Researcher: The target is 4a-hydroxytetrahydrobiopterin dehydratase from Kazachstania, possibly just one domain of it: MYNKSLRVNAVKVGLKEVKGLLVDNAPLSQWQIRNNDSNLVRECTFKTFEQTWGFLTQVSMRAHLWGHHPTVTTTYNKVRIELTTHDIANDSTDLSNCGAISDIDIKLAKQIEKYLELYKSEE

The starting design is a 66-residue minibinder: GEALEKIKKEVRELIEELEKKDVSPILREIFKMFEYNMENAEDDEDEEKMFQMEKEFLEQLLKQYQ

Computed backbone of the complex, before any changes:
Amino acid sequence: MYNKSLRVNAVKVGLKEVKGLLVDNAPLSQWQIRNNDSNLVRECTFKTFEQTWGFLTQVSMRAHLWGHHPTVTTTYNKVRIELTTHDIANDSTDLSNCGAISDIDIKLAKQIEKYLELYKSEE
Amino acid sequence: GEALEKIKKEVRELIEELEKKDVSPILREIFKMFEYNMENAEDDEDEEKMFQMEKEFLEQLLKQYQ
């Protein structure tokens, strides 16, 4: 079940603040804003299929714990993760095609970067 | 604290038992990620819940090797 109580606590983050997190040397510098400023996107490539699924397993468990599930696309050793929060575009009447970037999206993105640190040190 | 370190120990012991089995390379990488998370986890309730989820996963997995 989608967690409605987290939506009450989910807060849209302004684009200026989000962009500040993506600048060089910032926590989300390898993320991109896409889909009319509604999505955070991360693409990564692993050395092996095993590493890919080690990573995805941990991401999936964290996402489920926090009740906030990303869109994940994967082929072999490549992964694309898309984060957005639906139903928080306030005063946006019929925005059925839009989510927004929320504090929960940013929180999960930062956690994903922590998981990616394992593979950086292996080089 | 003390509750977090107890659940980490339980998770570590389950991984050690499973590593004695002929488990797939994907599972070995999953265990590596669990160990990495234990070394880098903050001491808060979310991390305790993560490790409880990991414990339950490992317990179910170990049953397949009995």

How does it sit?

Modeller: Its second and third helices lie against a helical face of the target. From helix 2, I26 rests on the target's F49 and E50, I30 on T57, and M33 among G54, Q58, Y115, L118 and Y119. From helix 3, M50 and M53 cover the target's M61 and L65, beside polar contacts from D46 and E47. All structures and changes in binding here are computed, and none is confirmed by measurement.

Researcher: With that design as the reference, what does E29Y do in helix 2?

Modeller: The model makes it less likely to bind. Glutamate lies against the target's E50 and Q51 and hydrogen-bonds to Y119. Tyrosine touches all three and removes a negative charge near the target's E122, but loses the hydrogen bond, while the binder's M33 slips off Y115.

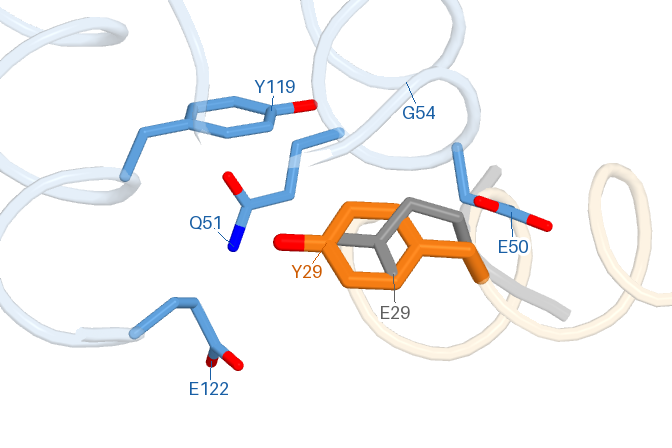
E29Y near the target's E50, Q51 and Y119, with the old side chain gray, the new one orange and target residues blue. Each close-up shows one of several predicted models, with close polar atoms joined by dashes; the text follows the consensus of the predictions, so the two can differ.

Researcher: And K49G, in helix 3?

Modeller: The predicted chance of binding hardly moves. Lysine leans on the target's L65, which glycine only grazes, so that contact seems dispensable. The reference stays.

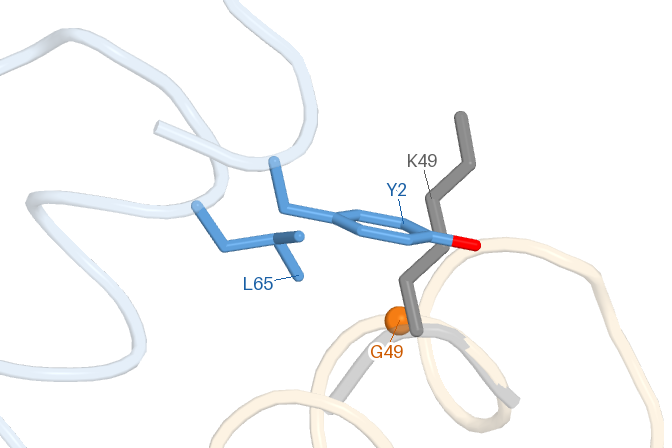
K49G beside the target's Y2 and L65.

Researcher: What about D46K, in the same helix?

Modeller: That design is far less likely to bind, by the model. Aspartate accepts a hydrogen bond from the target's W66. Lysine cannot, and its positive charge may be unwelcome near the target's K107 and R62. That is inference, since the mutant has no reliable predicted placement.

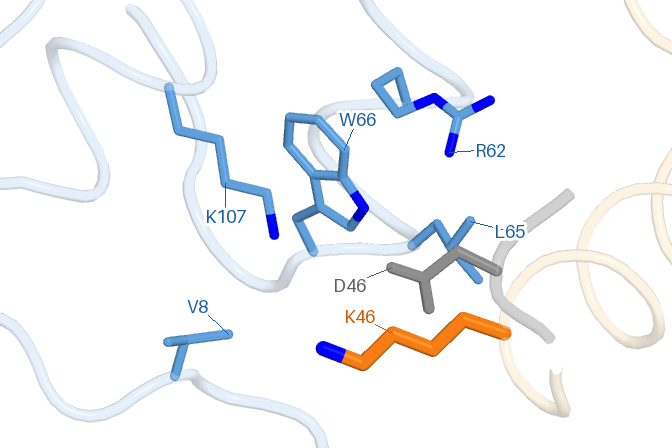
D46K with the target's R62, L65, W66 and K107.

Researcher: How does P25G fare in helix 2?

Modeller: It is about as likely to bind in the model, and is not adopted. Proline rests on the target's E50 and glycine scarcely reaches it, suggesting that this contact contributes little.

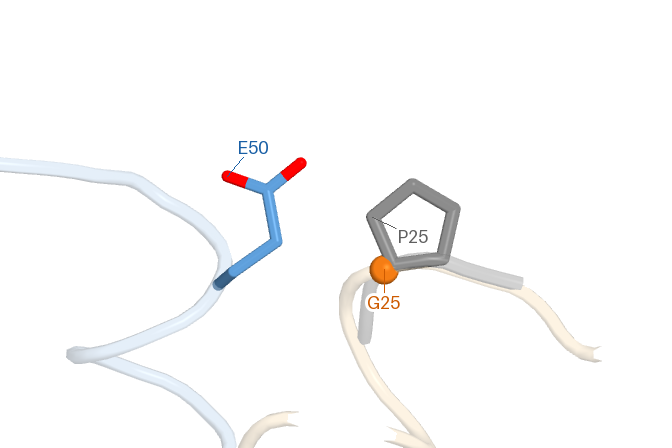
P25G next to the target's E50.

Researcher: Take two mutations in helix 2, K32R+F34I.

Modeller: The prediction is essentially level, so the reference stands. Arginine preserves lysine's contact with the target's L118 and salt bridge to E122. Isoleucine gives up most of phenylalanine's packing on Q58 and M61, while the binder's N37 settles against Y115. Small opposing effects could be hidden in the pair.

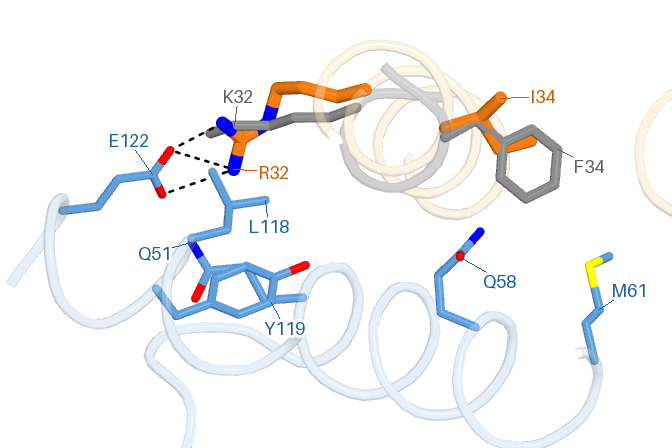
K32R+F34I among the target's Q58, M61, L118 and E122.

Researcher: And Y36H+N37S, further along that helix?

Modeller: By the model, this pair is more likely to bind, and it becomes the reference. Histidine keeps the target's L118 but loses tyrosine's contact with E117 and hydrogen bond to the K114 backbone. Serine hydrogen-bonds to Q58, which asparagine only brushes, and the binder's D46 gains a salt bridge to K107. The short serine may suit this spot, but neither mutation can be credited alone.

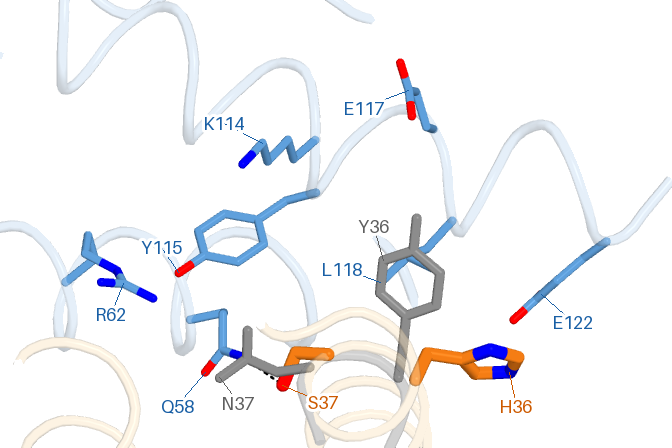
Y36H+N37S with the target's Q58, K114, E117 and L118.

Researcher: What does M50W do in helix 3?

Modeller: Binding becomes less likely in the model. Tryptophan meets the same target residues as methionine: Q58, M61, R62 and L65. However, the binder's M33 loses Y115 and Y119, and its F34 loses Q58, so the rigid ring may be displacing helix 2.

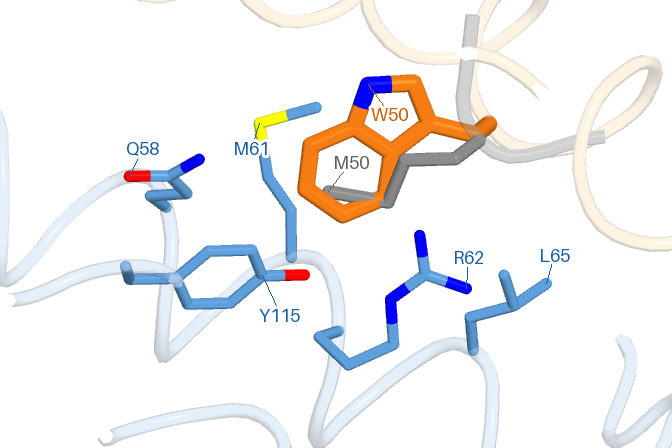
M50W against the target's Q58, M61, R62 and L65.

Researcher: What about F34H+E47W, one in each contacting helix?

Modeller: The model rates it far less likely to bind. Histidine makes only glancing contact with the target's Q58 and M61, where phenylalanine packs, and tryptophan forfeits glutamate's salt bridge to R62. The binder's M50 also leaves L65. Since F34I loses similar packing in a neutral pair, I suspect the lost bridge or histidine's polarity, but this step cannot separate them.

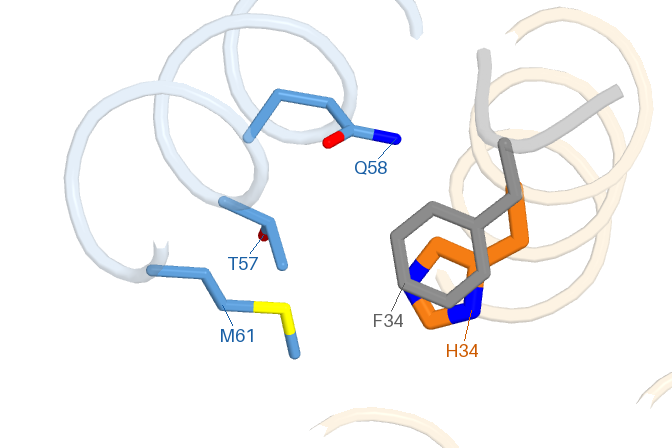
F34H near the target's T57, Q58 and M61.

Researcher: And K32R+M50E?

Modeller: Together they lower the predicted likelihood of binding. Arginine keeps the bridge to the target's E122 and touches L118. Glutamate bonds to Q58, Y115 and R62 but abandons methionine's packing on M61 and L65, and the binder's S37 loses its bond to Q58. M50E is the likelier cause, though it is not isolated here.

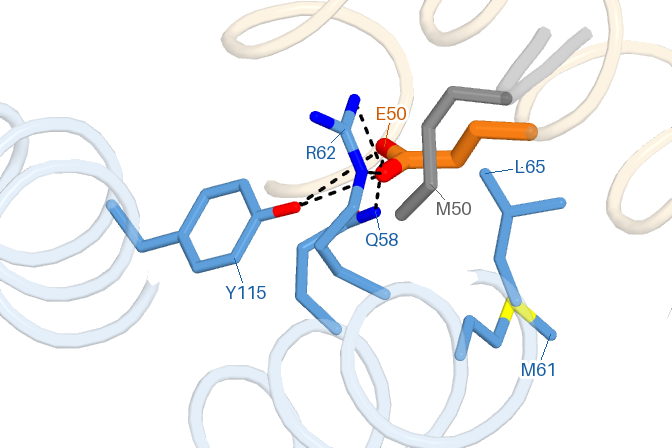
M50E among the target's Q58, M61, R62, L65 and Y115.

Researcher: How about E54Y, in helix 3?

Modeller: It comes out less likely to bind in the model. Tyrosine retains glutamate's hydrogen bond to the target's Q58 and contact with M61, and presses on Q58 as well. Yet the binder's S37 loses its bond to Q58, and D46 its bridge to K107, perhaps because the ring shifts the fit.

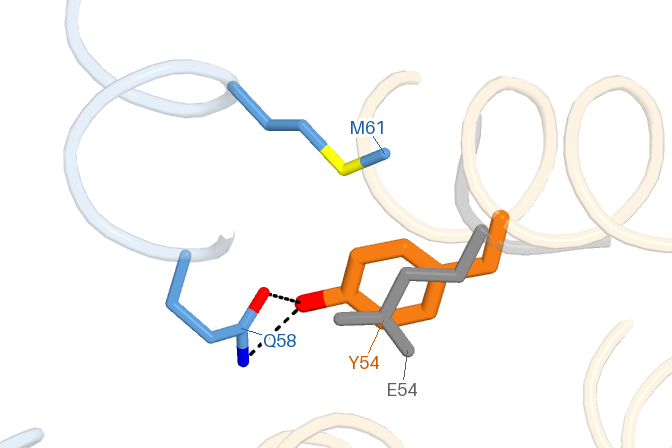
E54Y beside the target's Q58 and M61.

Researcher: What happens with I30F, in helix 2?

Modeller: The modelled chance of binding falls. Isoleucine sits on the target's T57, and phenylalanine extends to W53 and G54 too, while the binder's D46 loses its bridge to K107. Touching more of the target is evidently not enough, and the ring may be too large here.

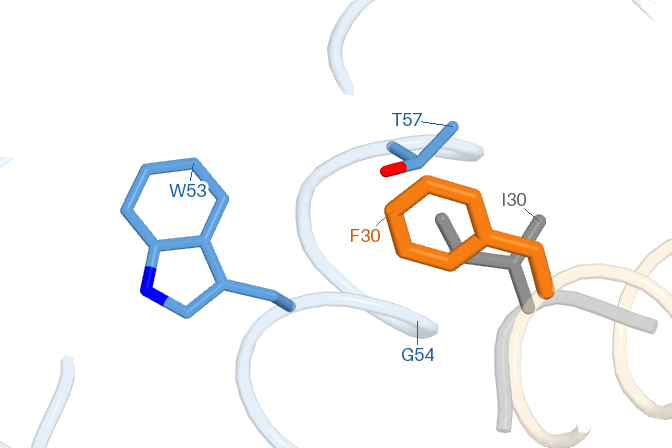
I30F over the target's W53, G54 and T57.

Researcher: And E29H?

Modeller: This design is less likely to bind, the model says. Histidine keeps glutamate's packing on the target's E50, Q51 and Y119, hydrogen-bonds to Y119 and removes the like charge near E122. The contacts don't explain the drop. With E29Y also worse, a missing hydrogen bond cannot be the shared cause.

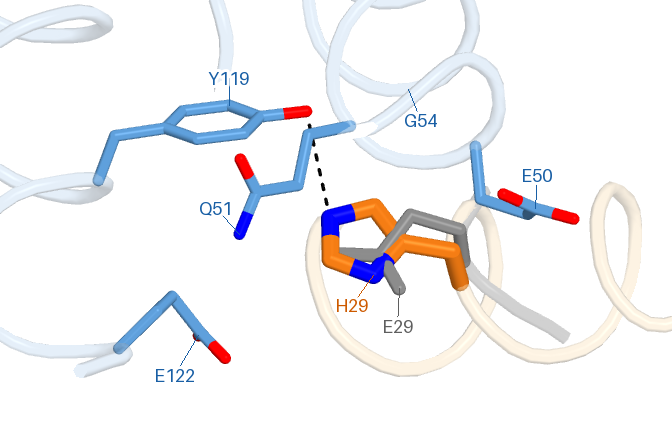
E29H with the target's E50, Q51, Y119 and E122.

Researcher: What does H36F do?

Modeller: It raises the predicted likelihood of binding and gives a new reference. Histidine rests on the target's L118, whereas phenylalanine covers both L118 and E117. A nonpolar ring plausibly suits leucine and the carbon stem of glutamate, even without the original tyrosine's hydrogen bond.

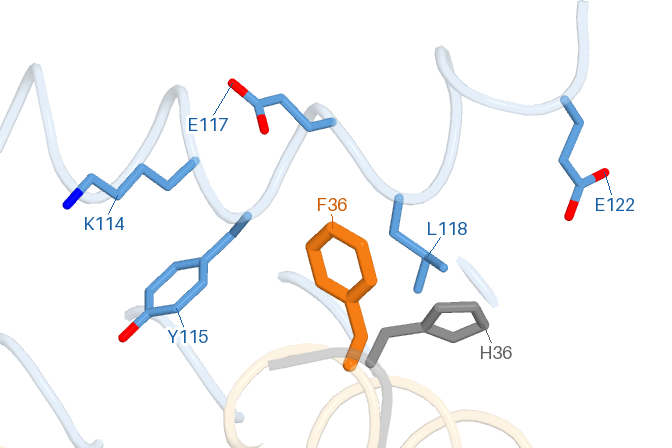
H36F near the target's K114, E117 and L118.

Researcher: And M50E by itself?

Modeller: The model finds it less likely to bind. Glutamate again hydrogen-bonds to the target's Q58 and Y115 and pairs with R62, at the expense of packing on M61 and L65 and the bond from the binder's S37. Taken with M50W, this suggests the site prefers a flexible, nonpolar side chain of moderate size.

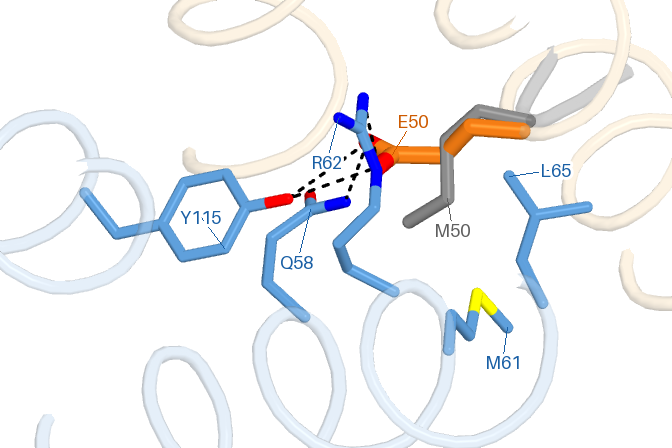
M50E with the target's Q58, M61, R62, L65 and Y115.

Researcher: What about M33A, in the middle of helix 2?

Modeller: By the model it is more likely to bind, so it becomes the reference. Methionine reaches the target's F55, Q58, Y115, L118 and Y119. Alanine keeps only Q58, adding a backbone hydrogen bond to it. The binder's F34 gains T57, although its E29 and E54 lose hydrogen bonds. A small residue may let the helix seat more comfortably.

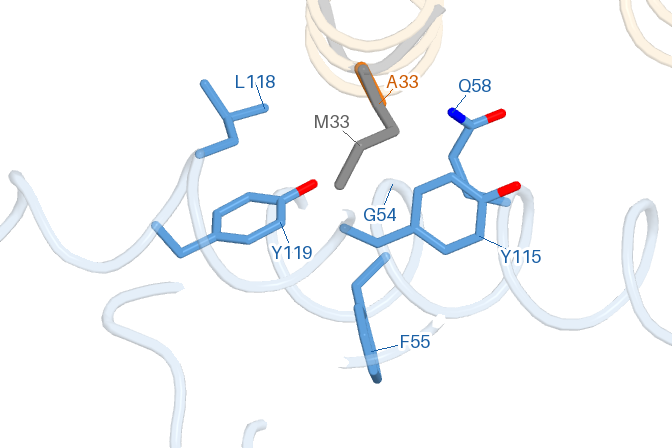
M33A facing the target's G54, Q58, Y115, L118 and Y119.

Researcher: And its neighbour, K32F?

Modeller: Binding is predicted to be less likely. Both lysine and phenylalanine lie on the target's L118, and this reference has no bridge to E122 to lose, so the contacts leave the result unexplained.

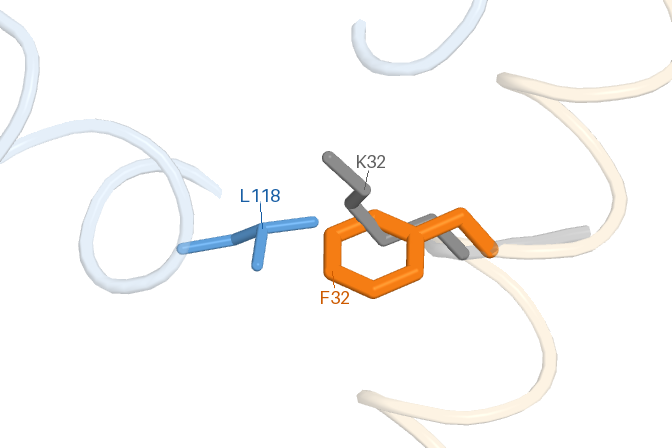
K32F against the target's L118.

Researcher: What does P25G do on this reference?

Modeller: The model sees no real difference in the chance of binding, and proline stays. Glycine again gives up most of the contact with the target's E50, and the binder's F34 comes off T57, at no evident cost.

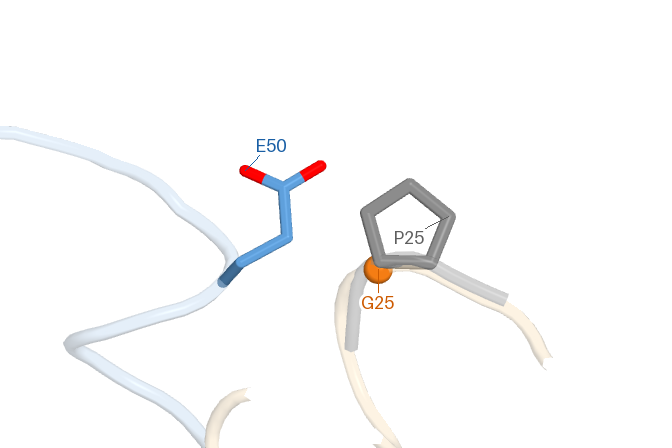
P25G beside the target's E50.

Researcher: Which design is best overall?

Modeller: The one carrying M33A+Y36F+N37S, which has a confidently predicted interface and is far more likely to bind than the start, by the model: GEALEKIKKEVRELIEELEKKDVSPILREIFKAFEFSMENAEDDEDEEKMFQMEKEFLEQLLKQYQ

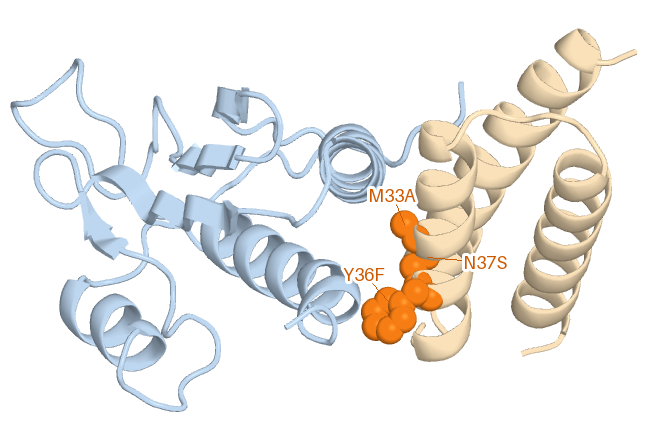
The final complex, with the target pale blue, the binder pale orange and side chains that differ from the start as orange spheres.

Researcher: So what does this target want from a binder?

Modeller: The predictions favor a small residue at binder position 33, facing the target's Q58, and a nonpolar ring at 36, over E117 and L118. Serine at 37 also bonds to Q58, though its benefit is never isolated. Moderate-sized hydrophobic residues suit 30, on T57, and 50, on M61 and L65. I26 and M53 add packing but are untested.

They also favor an acid at binder position 46, beside the target's W66 and K107, and, less certainly, at 47, beside R62. Positions 25 and 49 tolerate glycine. Avoid lysine at 46, glutamate at 50, the F34H+E47W pair, and the rings tried at 29, 30, 32, 50 and 54. On this surface, added contacts often fail to improve predicted binding, and trimming a central side chain can help.